# Antibody substitutions against an ABM domain-containing protein

The target was a bacterial ABM domain-containing protein: MFARVITVHAQPGKIDEAATVYRDSIIPAAKNQKGFKDAMLLTDPVTGKGISVTLWETEADQKASEASGYVSQQLAKIVPLLAGPPVRESFVVSAKG

The starting antibody Fv, numbered sequentially along each chain: VH: QVQLTESGPGLVAPSQSLSITCTVSGFDFTGAWYHWVRQPPGKGLEWLVVIWGDGSTYYNSALKSRLSISKDNSKSQVFLKMNSLQTDDTAMYYCAREDYMDYWGQGTTLTVSS VL: DIELTQSPATLSVTPGDSVSLSCRASQSEFFFFHWYQQKSHESPRLLIKYTSELQSGIPSRFSGSGSGTDFTLSINSVETEDFGMYFCQQADLSGSTFGGGTKLEIK

The predicted pose of the binder on its target:
Amino acid sequence: MFARVITVHAQPGKIDEAATVYRDSIIPAAKNQKGFKDAMLLTDPVTGKGISVTLWETEADQKASEASGYVSQQLAKIVPLLAGPPVRESFVVSAKG
Amino acid sequence: QVQLTESGPGLVAPSQSLSITCTVSGFDFTGAWYHWVRQPPGKGLEWLVVIWGDGSTYYNSALKSRLSISKDNSKSQVFLKMNSLQTDDTAMYYCAREDYMDYWGQGTTLTVSS
Amino acid sequence: DIELTQSPATLSVTPGDSVSLSCRASQSEFFFFHWYQQKSHESPRLLIKYTSELQSGIPSRFSGSGSGTDFTLSINSVETEDFGMYFCQQADLSGSTFGGGTKLEIK
């Protein structure tokens, strides 16, 4: 199982709007992607920092979602709310509870 | 209404430095992203640099050693500095905002001539 | 660094024709892709954002499409005000690149 982690910083006062978009639009779209397993968004409402964690069955499924333009389509939904560039990282899920 | 207005020296000698300013109005300046883009006479657009709302900066790799970008949130201004000017730096210099650049300034012309 | 190759360099058409302008990226790994129009002595004007999203105030005869490395701007029934330069753009975390441009001119 593999994870894509995207770290963002929202503009002042915009983190709740970003969380709403994630819940109502990004998560539903993610569920239609091959190999999608789970998603969560962690937020710090004081700093406006957000961390999106999406879980994928295989590395190939995760990479296919990036190559297809799916990730770019989802990022486009929140880009107007961001103060800094998203940071994208990939991980192996070594343990999960 | 959002406006971006560039201002600069117009004419500069080779080997000197460029300093140009983009003044922004009609918009919440602090959180937005700003780009500098140049266009030599009769040529295409060349992206130079971006500054994000959080102050992060990214530069055109071919020009990175000669460029710097900064901003002053209290004045709603973005600044471009370019060192070691040559005649092929002659161009219109634009500032633009956001990743899809929905607003552009009218541009300021720089002529580098001996 | 990503390079964008626009083709053709010049496209001569009669008003009423439908045309497609091509932009090819050297790599498929970037976040965003946009199209701009520039008329003589004017600043660039955003037409299409995020590959296919029409910018507010742009006529519906403009459309964008593409995926991977191949992107297209289409103009259905060219009007006289459409003549000028067209530029494609990619953007990612390490910067942005413009294509060399396509000139749309009257035949």
């Amino acid at each position: 199982m593999f994870a894509r982690v995207i770290t963002v910083h929202a503009q002042p006062g915009k983190i709740d709007e970003a969380a709403t978009v994630y819940r109502d639009s990004i998560i539903p779209a993610a569920k239609n992607q091959k190999g999608f397993k789970d998603a969560m968004l962690l937020t710090d409402p004081v700093t406006g920092k957000g961390i999106s964690v999406t879980l994928w069955e295989t590395e190939a499924d995760q990479k296919a979602s990036e190559a297809s333009g799916y990730v770019s389509q989802q990022l486009a939904k929140i880009v107007p709310l961001l103060a800094g560039p998203p940071v994208r990282e990939s991980f192996v899920v070594s343990a999960k509870g | 209404q959002v406006q971006l207005t560039e201002s600069g020296p117009g004419l500069v000698a080779p080997s000197q430095s460029l300093s140009i300013t983009c003044t922004v109005s009609g918009f919440d300046f602090t959180g937005a992203w700003y780009h500098w883009v140049r266009q030599p006479p009769g040529k295409g657009l060349e992206w130079l640099v971006v500054i994000w709302g959080d102050g992060s900066t990214y530069y055109n790799s071919a020009l990175k050693s000669r460029l710097s970008i900064s901003k002053d949130n209290s004045k709603s201004q973005v600044f471009l500095k370019m060192n070691s000017l040559q005649t092929d730096d002659t161009a219109m210099y634009y500032c633009a905002r956001e990743d899809y650049m929905d607003y552009w300034g009218q541009g300021t012309t720089l002529t580098v001539s001996s | 660094d990503i390079e964008l190759t626009q083709s053709p360099a010049t496209l001569s058409v009669t008003p009423g024709d439908s045309v497609s302008l091509s932009c090819r990226a050297s790599q498929s790994e970037f976040f965003f892709f946009h199209w701009y129009q520039q008329k003589s002595h004017e600043s660039p004007r955003l037409l299409i954002k995020y590959t296919s999203e029409l910018q507010s105030g742009i006529p519906s005869r403009f459309s964008g499409s593409g995926s991977g490395t191949d992107f297209t701007l289409s103009i259905n029934s060219v009007e006289t005000e459409d003549f000028g330069m067209y530029f494609c753009q990619q953007a990612d975390l390490s910067g942005s690149t413009f294509g060399g441009g396509t000139k749309l001119e009257i035949k």

Every structure and outcome here came from computation, and no affinity was measured.

1. The first step combined heavy D54N, heavy S56T and light F32Y. Heavy D54 had hydrogen-bonded to target A83, backbone to backbone, heavy S56 had rested on target P85, and light F32 had covered the target's helical L75, A76 and V79. The combination was predicted to weaken binding greatly. No reliable pose emerged, so there were no contacts to explain why such conservative changes cost so much. The starting design remained the incumbent.

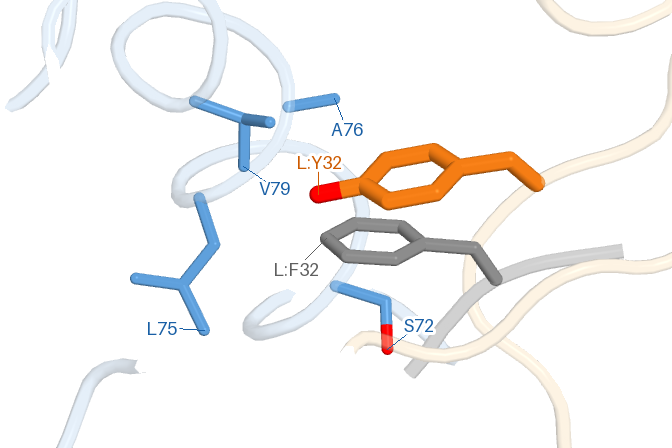
Light F32Y beside target S72, L75, A76 and V79, with the old side chain gray, the new one orange and target residues blue. Here and below, any dashes link polar atoms that lie close in one sampled model; the description keeps to bonds found in a majority of the models.

2. Next came heavy G31N, heavy G53A and light F31T. The glycines had formed backbone hydrogen bonds with target Q11 and A83, respectively, while light F31 had bonded through its backbone to target S72 and leaned on L75 and R88. With these in place, predicted binding rose, and all were kept. The bonds survived, and the new heavy side chains added packing against the same partners, a plausible source of the gain. Light T31 gave up the ring's contacts, and light F32 left target V79, but neighbouring light F30 gained target R4 and E66.

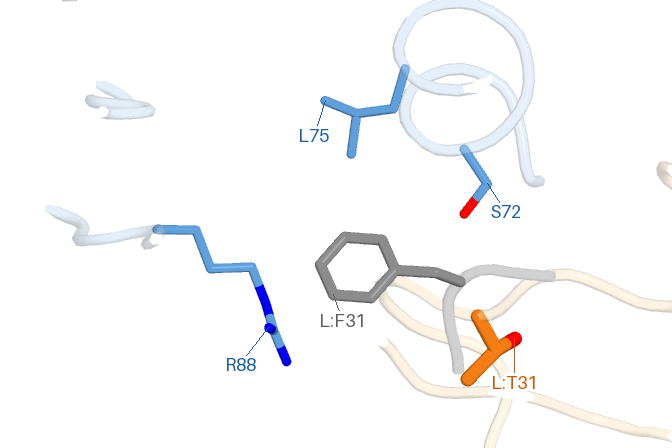
Light F31T with target S72, L75 and R88.

3. Light F30L and light F32Y changed two rings in CDR-L1. Light F30 had touched target R4, E66, V71 and R88, and light F32 had lain along target S72, L75 and A76. What the pair produced was much weaker predicted binding, and the incumbent stayed. The model could not place this variant with confidence, leaving the cause unclear.

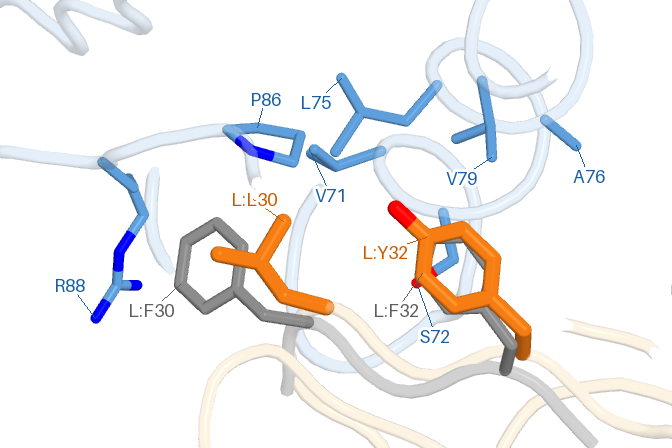
Light F30L and F32Y near target V71, S72, L75, A76 and R88.

4. Heavy D99F, light F32Y and light L93F were tried together. Heavy D99, in CDR-H3, had only grazed target V79, light F32 still lay along the target helix, and light L93, in CDR-L3, had touched target P86. Modelled binding after these substitutions was stronger, and the variant became the incumbent. Heavy F99 settled on target V79, light F93 spanned target L75, V79 and P86, and light Y32 hydrogen-bonded to the backbone of target S72. Covering a nonpolar patch with large rings probably helped, though this step could not divide the credit.

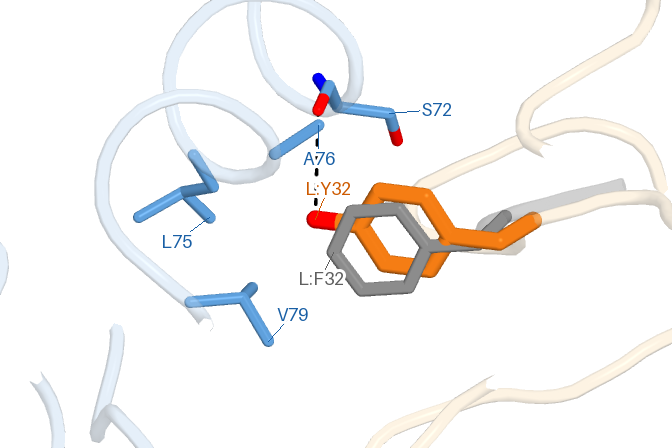
Light F32Y against target S72, L75, A76 and V79.

5. This step introduced heavy A53P, heavy F99W and light Y32R. Heavy A53 had held the backbone of target A83, heavy F99 had covered target V79, and light Y32 had engaged target S72 and A76. Predicted binding came out far weaker than for the incumbent, which was retained. There was no trustworthy pose to inspect. Proline lacks an amide hydrogen and restricts the backbone, so it may have disturbed the pairing with target A83, but either of the other changes could have contributed.

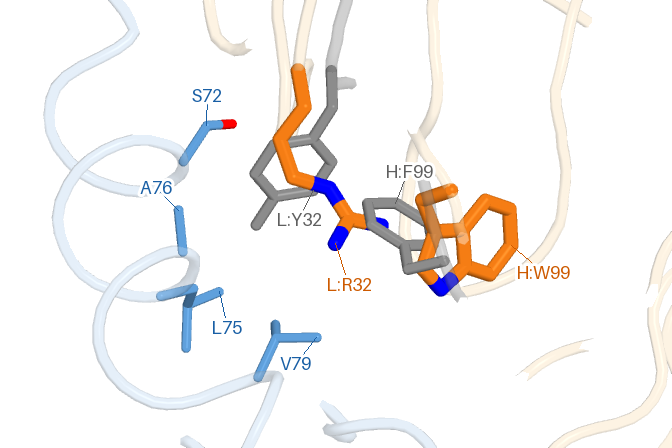
Light Y32R and heavy F99W near target S72, L75, A76 and V79.

6. Here heavy S56T was examined alone, at a CDR-H2 position where serine now only brushed target P85. Predicted binding was enhanced by it, and it was carried forward. Threonine sat against the proline ring, suggesting that its extra methyl group supplied a little nonpolar surface where serine had fallen short.

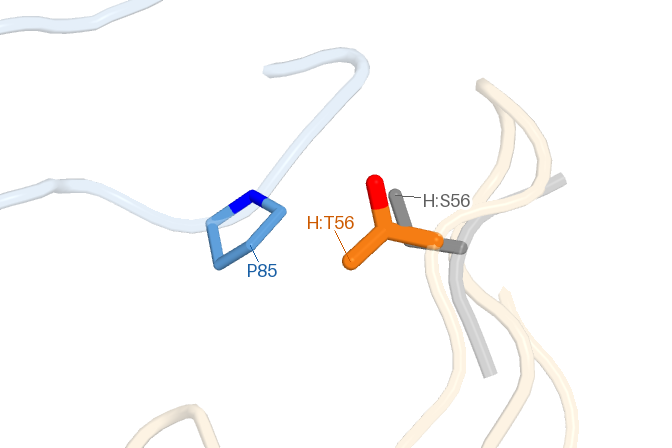
Heavy S56T beside target P85.

7. Heavy W33L was paired with heavy D54N. The tryptophan, in CDR-H1, had touched target V79, and the aspartate had packed against target A83 while bonding to its backbone. The pair strengthened binding in the prediction and joined the incumbent. Heavy L33 had no consistent target contact, heavy N54 kept the aspartate's interactions, and light F93 gained target P85. A neutral amide may suit this uncharged loop better, although neither change was isolated. All the substitutions from step 1 had now been accepted, so their effects apparently depended on the surrounding residues.

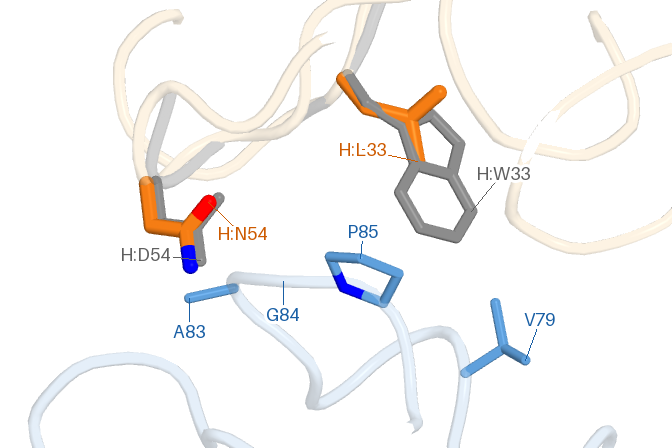
Heavy D54N and W33L with target V79, A83, G84 and P85.

8. Heavy N31G, heavy W52T and heavy A53Y followed. Heavy N31 had engaged target Q11, heavy W52 had lain across target G84 and P85, and heavy A53 had fitted against target A83. With these in place, computed binding fell steeply, and none was kept. The binding pose was too uncertain to read. Threonine could hardly cover the loop as a broad indole ring had, and tyrosine may have been too bulky where the backbones met.

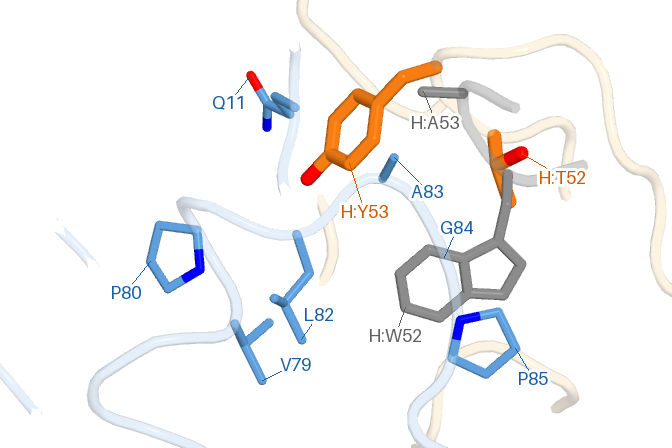
Heavy A53Y and W52T near target Q11, A83, G84 and P85.

9. Light Y32I replaced the tyrosine that had hydrogen-bonded to the backbone of target S72 and rested on S72 and A76. What it produced was weaker predicted binding, so tyrosine stayed. Isoleucine still touched target S72 but lost both the hydrogen bond and A76, and light E29 lost its contact with target A67. A short, branched hydrocarbon seemed unable to match tyrosine's reach along this helix.

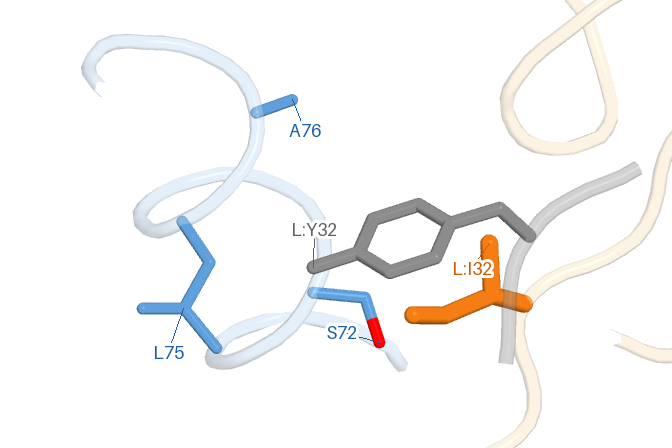
Light Y32I with target S72, L75 and A76.

10. Heavy W52N, heavy A53Q and light Y32D put polar side chains at positions that had contacted, in turn, target G84 and P85, target A83, and target S72 and A76. Predicted binding afterwards was much weaker, and the incumbent stood. No dependable complex was obtained. Removing two aromatic rings from largely nonpolar surfaces was a plausible cause, but the individual effects could not be separated.

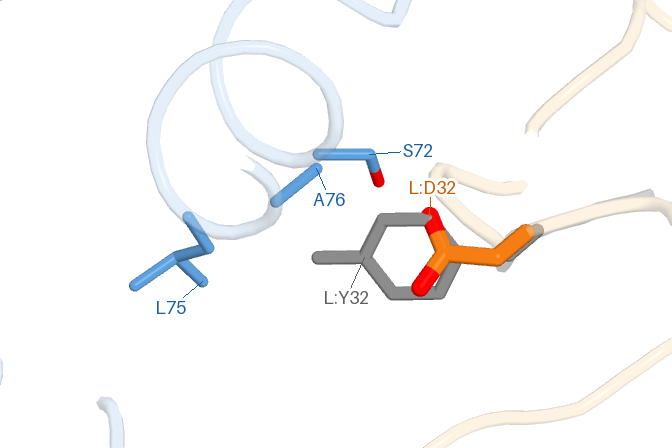
Light Y32D, laid onto the incumbent's pose, beside target S72, L75 and A76.

11. Heavy F99W, light Y32R and light F93L revisited the positions of step 4. Heavy F99 had covered target V79, light Y32 had held target S72 and A76, and light F93 had bridged target L75, V79, P85 and P86. Modelled binding came out far below that of the incumbent, which stayed. Light R32 hydrogen-bonded to target S72 and still reached A76, but heavy W99 only skimmed target V79. Light L93 lost target L75 and P85, and light F30 lost target V71 and R88. The polar contacts apparently could not make up for the thinner packing.

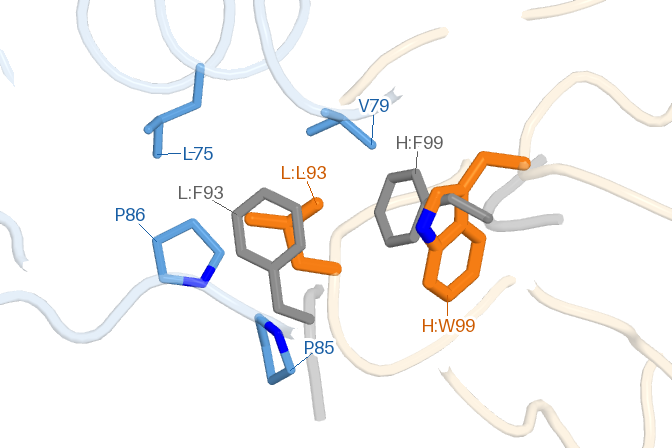
Light F93L and heavy F99W with target L75, V79, P85 and P86.

12. Light F93L was then examined by itself, removing the ring that had linked the target's helix to its P85 and P86 loop. Predicted binding was sharply diminished, and phenylalanine was retained. Leucine reached only target P86, so being hydrophobic seemed insufficient without the size to span the patch. This substitution alone could have accounted for the loss in step 11.

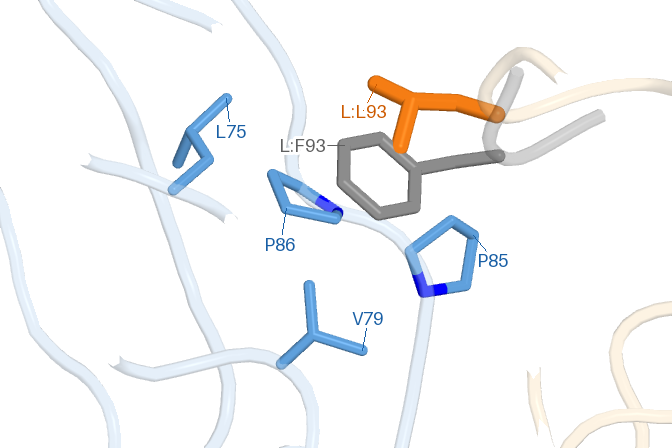
Light F93L facing target L75, V79, P85 and P86.

13. Light Y50D exchanged a CDR-L2 tyrosine that had leaned on target A76 for a small acid. It left predicted binding essentially unchanged, and the incumbent kept its place. Aspartate made only glancing contact with that alanine, which suggested that the tyrosine's packing had contributed little.

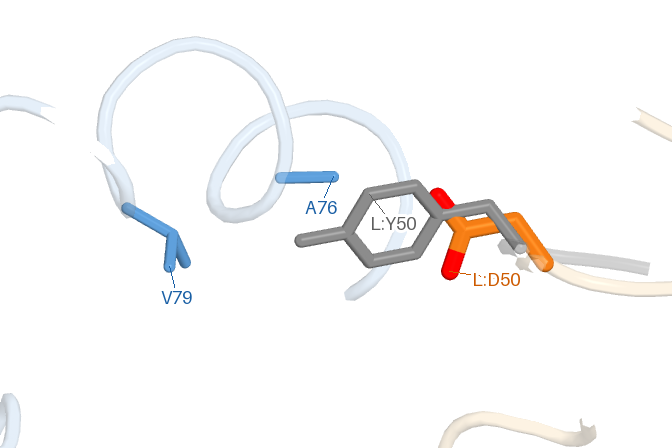
Light Y50D near target A76 and V79.

14. Light F30L returned on its own, replacing a ring that had sat against target E66, V71 and R88. With it in place, computed binding stayed about level, and it was not adopted. Leucine preserved the same contacts, so aromaticity appeared unnecessary here. The large loss in step 3 probably reflected that particular combination and background.

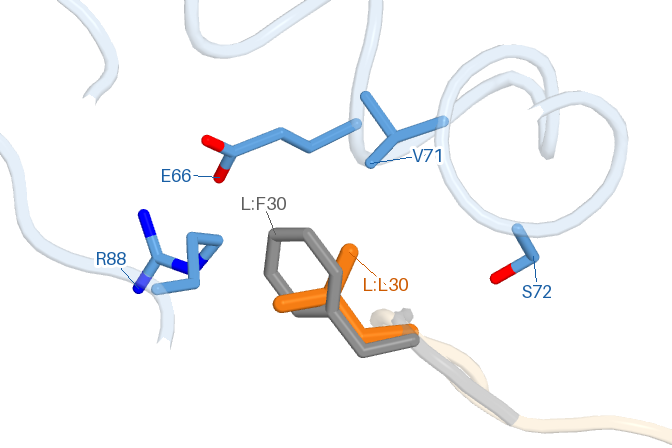
Light F30L among target E66, V71, S72 and R88.

15. Heavy N31D came with light S28T and light F30I. Heavy N31 had engaged target Q11, light S28 had just reached target A67, and light F30 had met target E66, V71 and R88. What they produced was weaker modelled binding, leaving the incumbent in place. Heavy D31 kept the contacts with target Q11, but neither new light residue held steadily to the target. Since leucine had been tolerated at light 30, branching close to the backbone, there or at light 28, may have unsettled the loop.

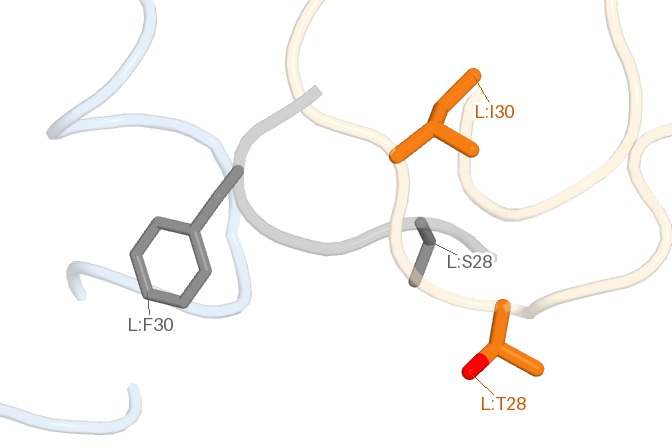
Light F30I and S28T, with the old binder laid onto the new pose and no target residue close enough to be drawn.

16. Heavy F99D, light F30D and light Y50I replaced rings that had touched, respectively, target V79, the site around target V71 and R88, and target A76. Binding after these changes was predicted to be weaker, and they were dropped. Yet light D30 formed a salt bridge with target R88 and hydrogen bonds with S72, light I50 met target Q73 and A76, and heavy D99 still touched target V79. Light T31 did lose its bond to target S72. Shedding water from charged groups beside nonpolar surface may have cost more than the new bonds returned.

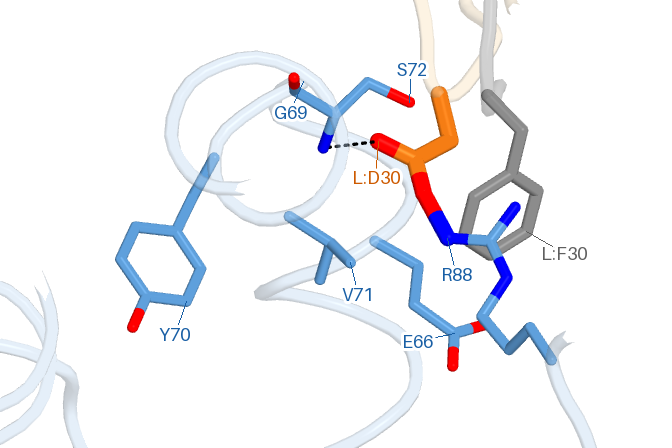
Light F30D surrounded by target E66, V71, S72 and R88.

17. Heavy N31Y and light Y32W enlarged the residues that had contacted target Q11 and target S72 and A76, respectively. Predicted binding came out weaker than for the incumbent, so neither was kept. Heavy Y31 added target P12, while light W32 preserved the bond to the backbone of target S72 and traded A76 for L75. Losing target A76 echoed step 9, but the contacts offered no clear explanation.

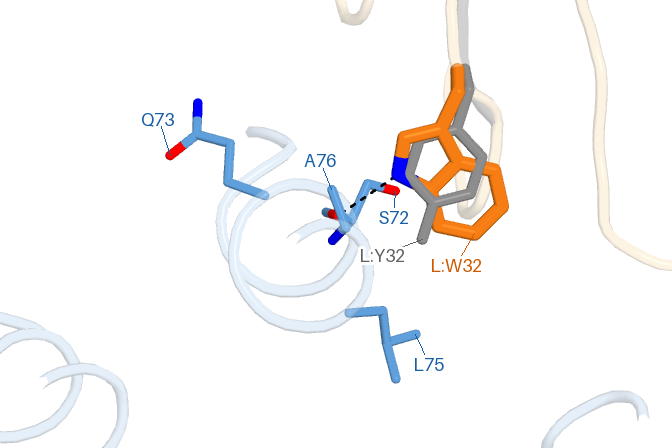
Light Y32W alongside target S72, Q73, L75 and A76.

18. Here heavy A53G and light S28F were examined. Heavy A53 had both bonded to and packed against target A83, and light S28 had lightly touched target A67. Predicted binding was diminished, and the incumbent was unchanged. Light F28 lay against target A67, while heavy G53 kept the backbone bond but lost the packing. That was consistent with step 2 in favouring alanine, though neither step tested it alone.

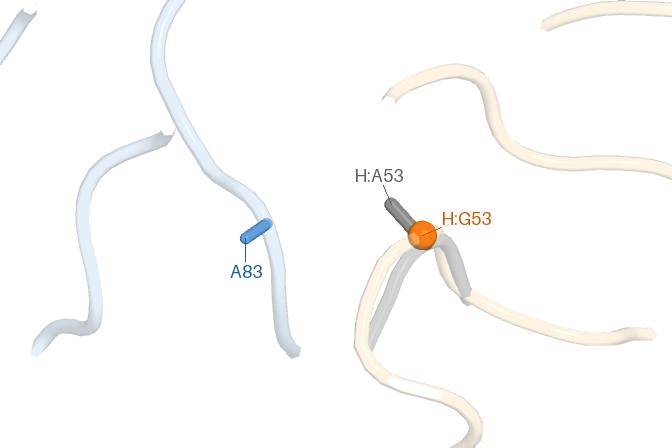
Heavy A53G beside target A83.

The best design was the one from step 7, carrying heavy G31N, W33L, G53A, D54N, S56T and D99F, and light F31T, F32Y and L93F. It had a confidently modelled interface and was predicted to bind far better than the start.

Its sequence was: VH: QVQLTESGPGLVAPSQSLSITCTVSGFDFTNALYHWVRQPPGKGLEWLVVIWANGTTYYNSALKSRLSISKDNSKSQVFLKMNSLQTDDTAMYYCAREFYMDYWGQGTTLTVSS VL: DIELTQSPATLSVTPGDSVSLSCRASQSEFTYFHWYQQKSHESPRLLIKYTSELQSGIPSRFSGSGSGTDFTLSINSVETEDFGMYFCQQADFSGSTFGGGTKLEIK

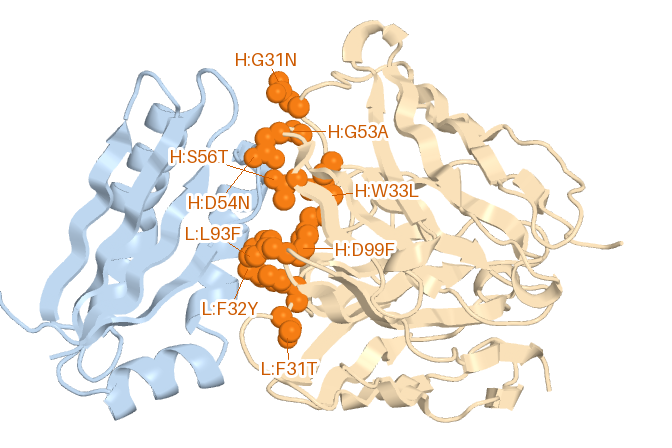
The final complex, with the target pale blue, the binder pale orange and side chains that differ from the start as orange spheres.

Above all, the predictions favoured covering the nonpolar patch formed by target L75, V79, P85 and P86. Phenylalanine at light 93 had the clearest support, with phenylalanine at heavy 99 beside it on target V79. Along the target's A83 to P85 loop, they favoured a broad ring at heavy 52, alanine and asparagine at heavy 53 and 54 pairing with the backbone, and threonine at heavy 56. Heavy N31 met target Q11 throughout the improved designs. Of these, only light F93 and heavy T56 were tested singly.

On the target helix, the predictions favoured tyrosine at light 32, bonding to target S72 and reaching A76, with light T31 also holding S72. Light 30 accepted phenylalanine or leucine, and light 50 tolerated losing its ring. Changes to avoid were leucine at light 93 and isoleucine at light 32 and, less certainly, proline or bulky residues at heavy 53, small polar residues at heavy 52, and trading nonpolar packing for charged contacts.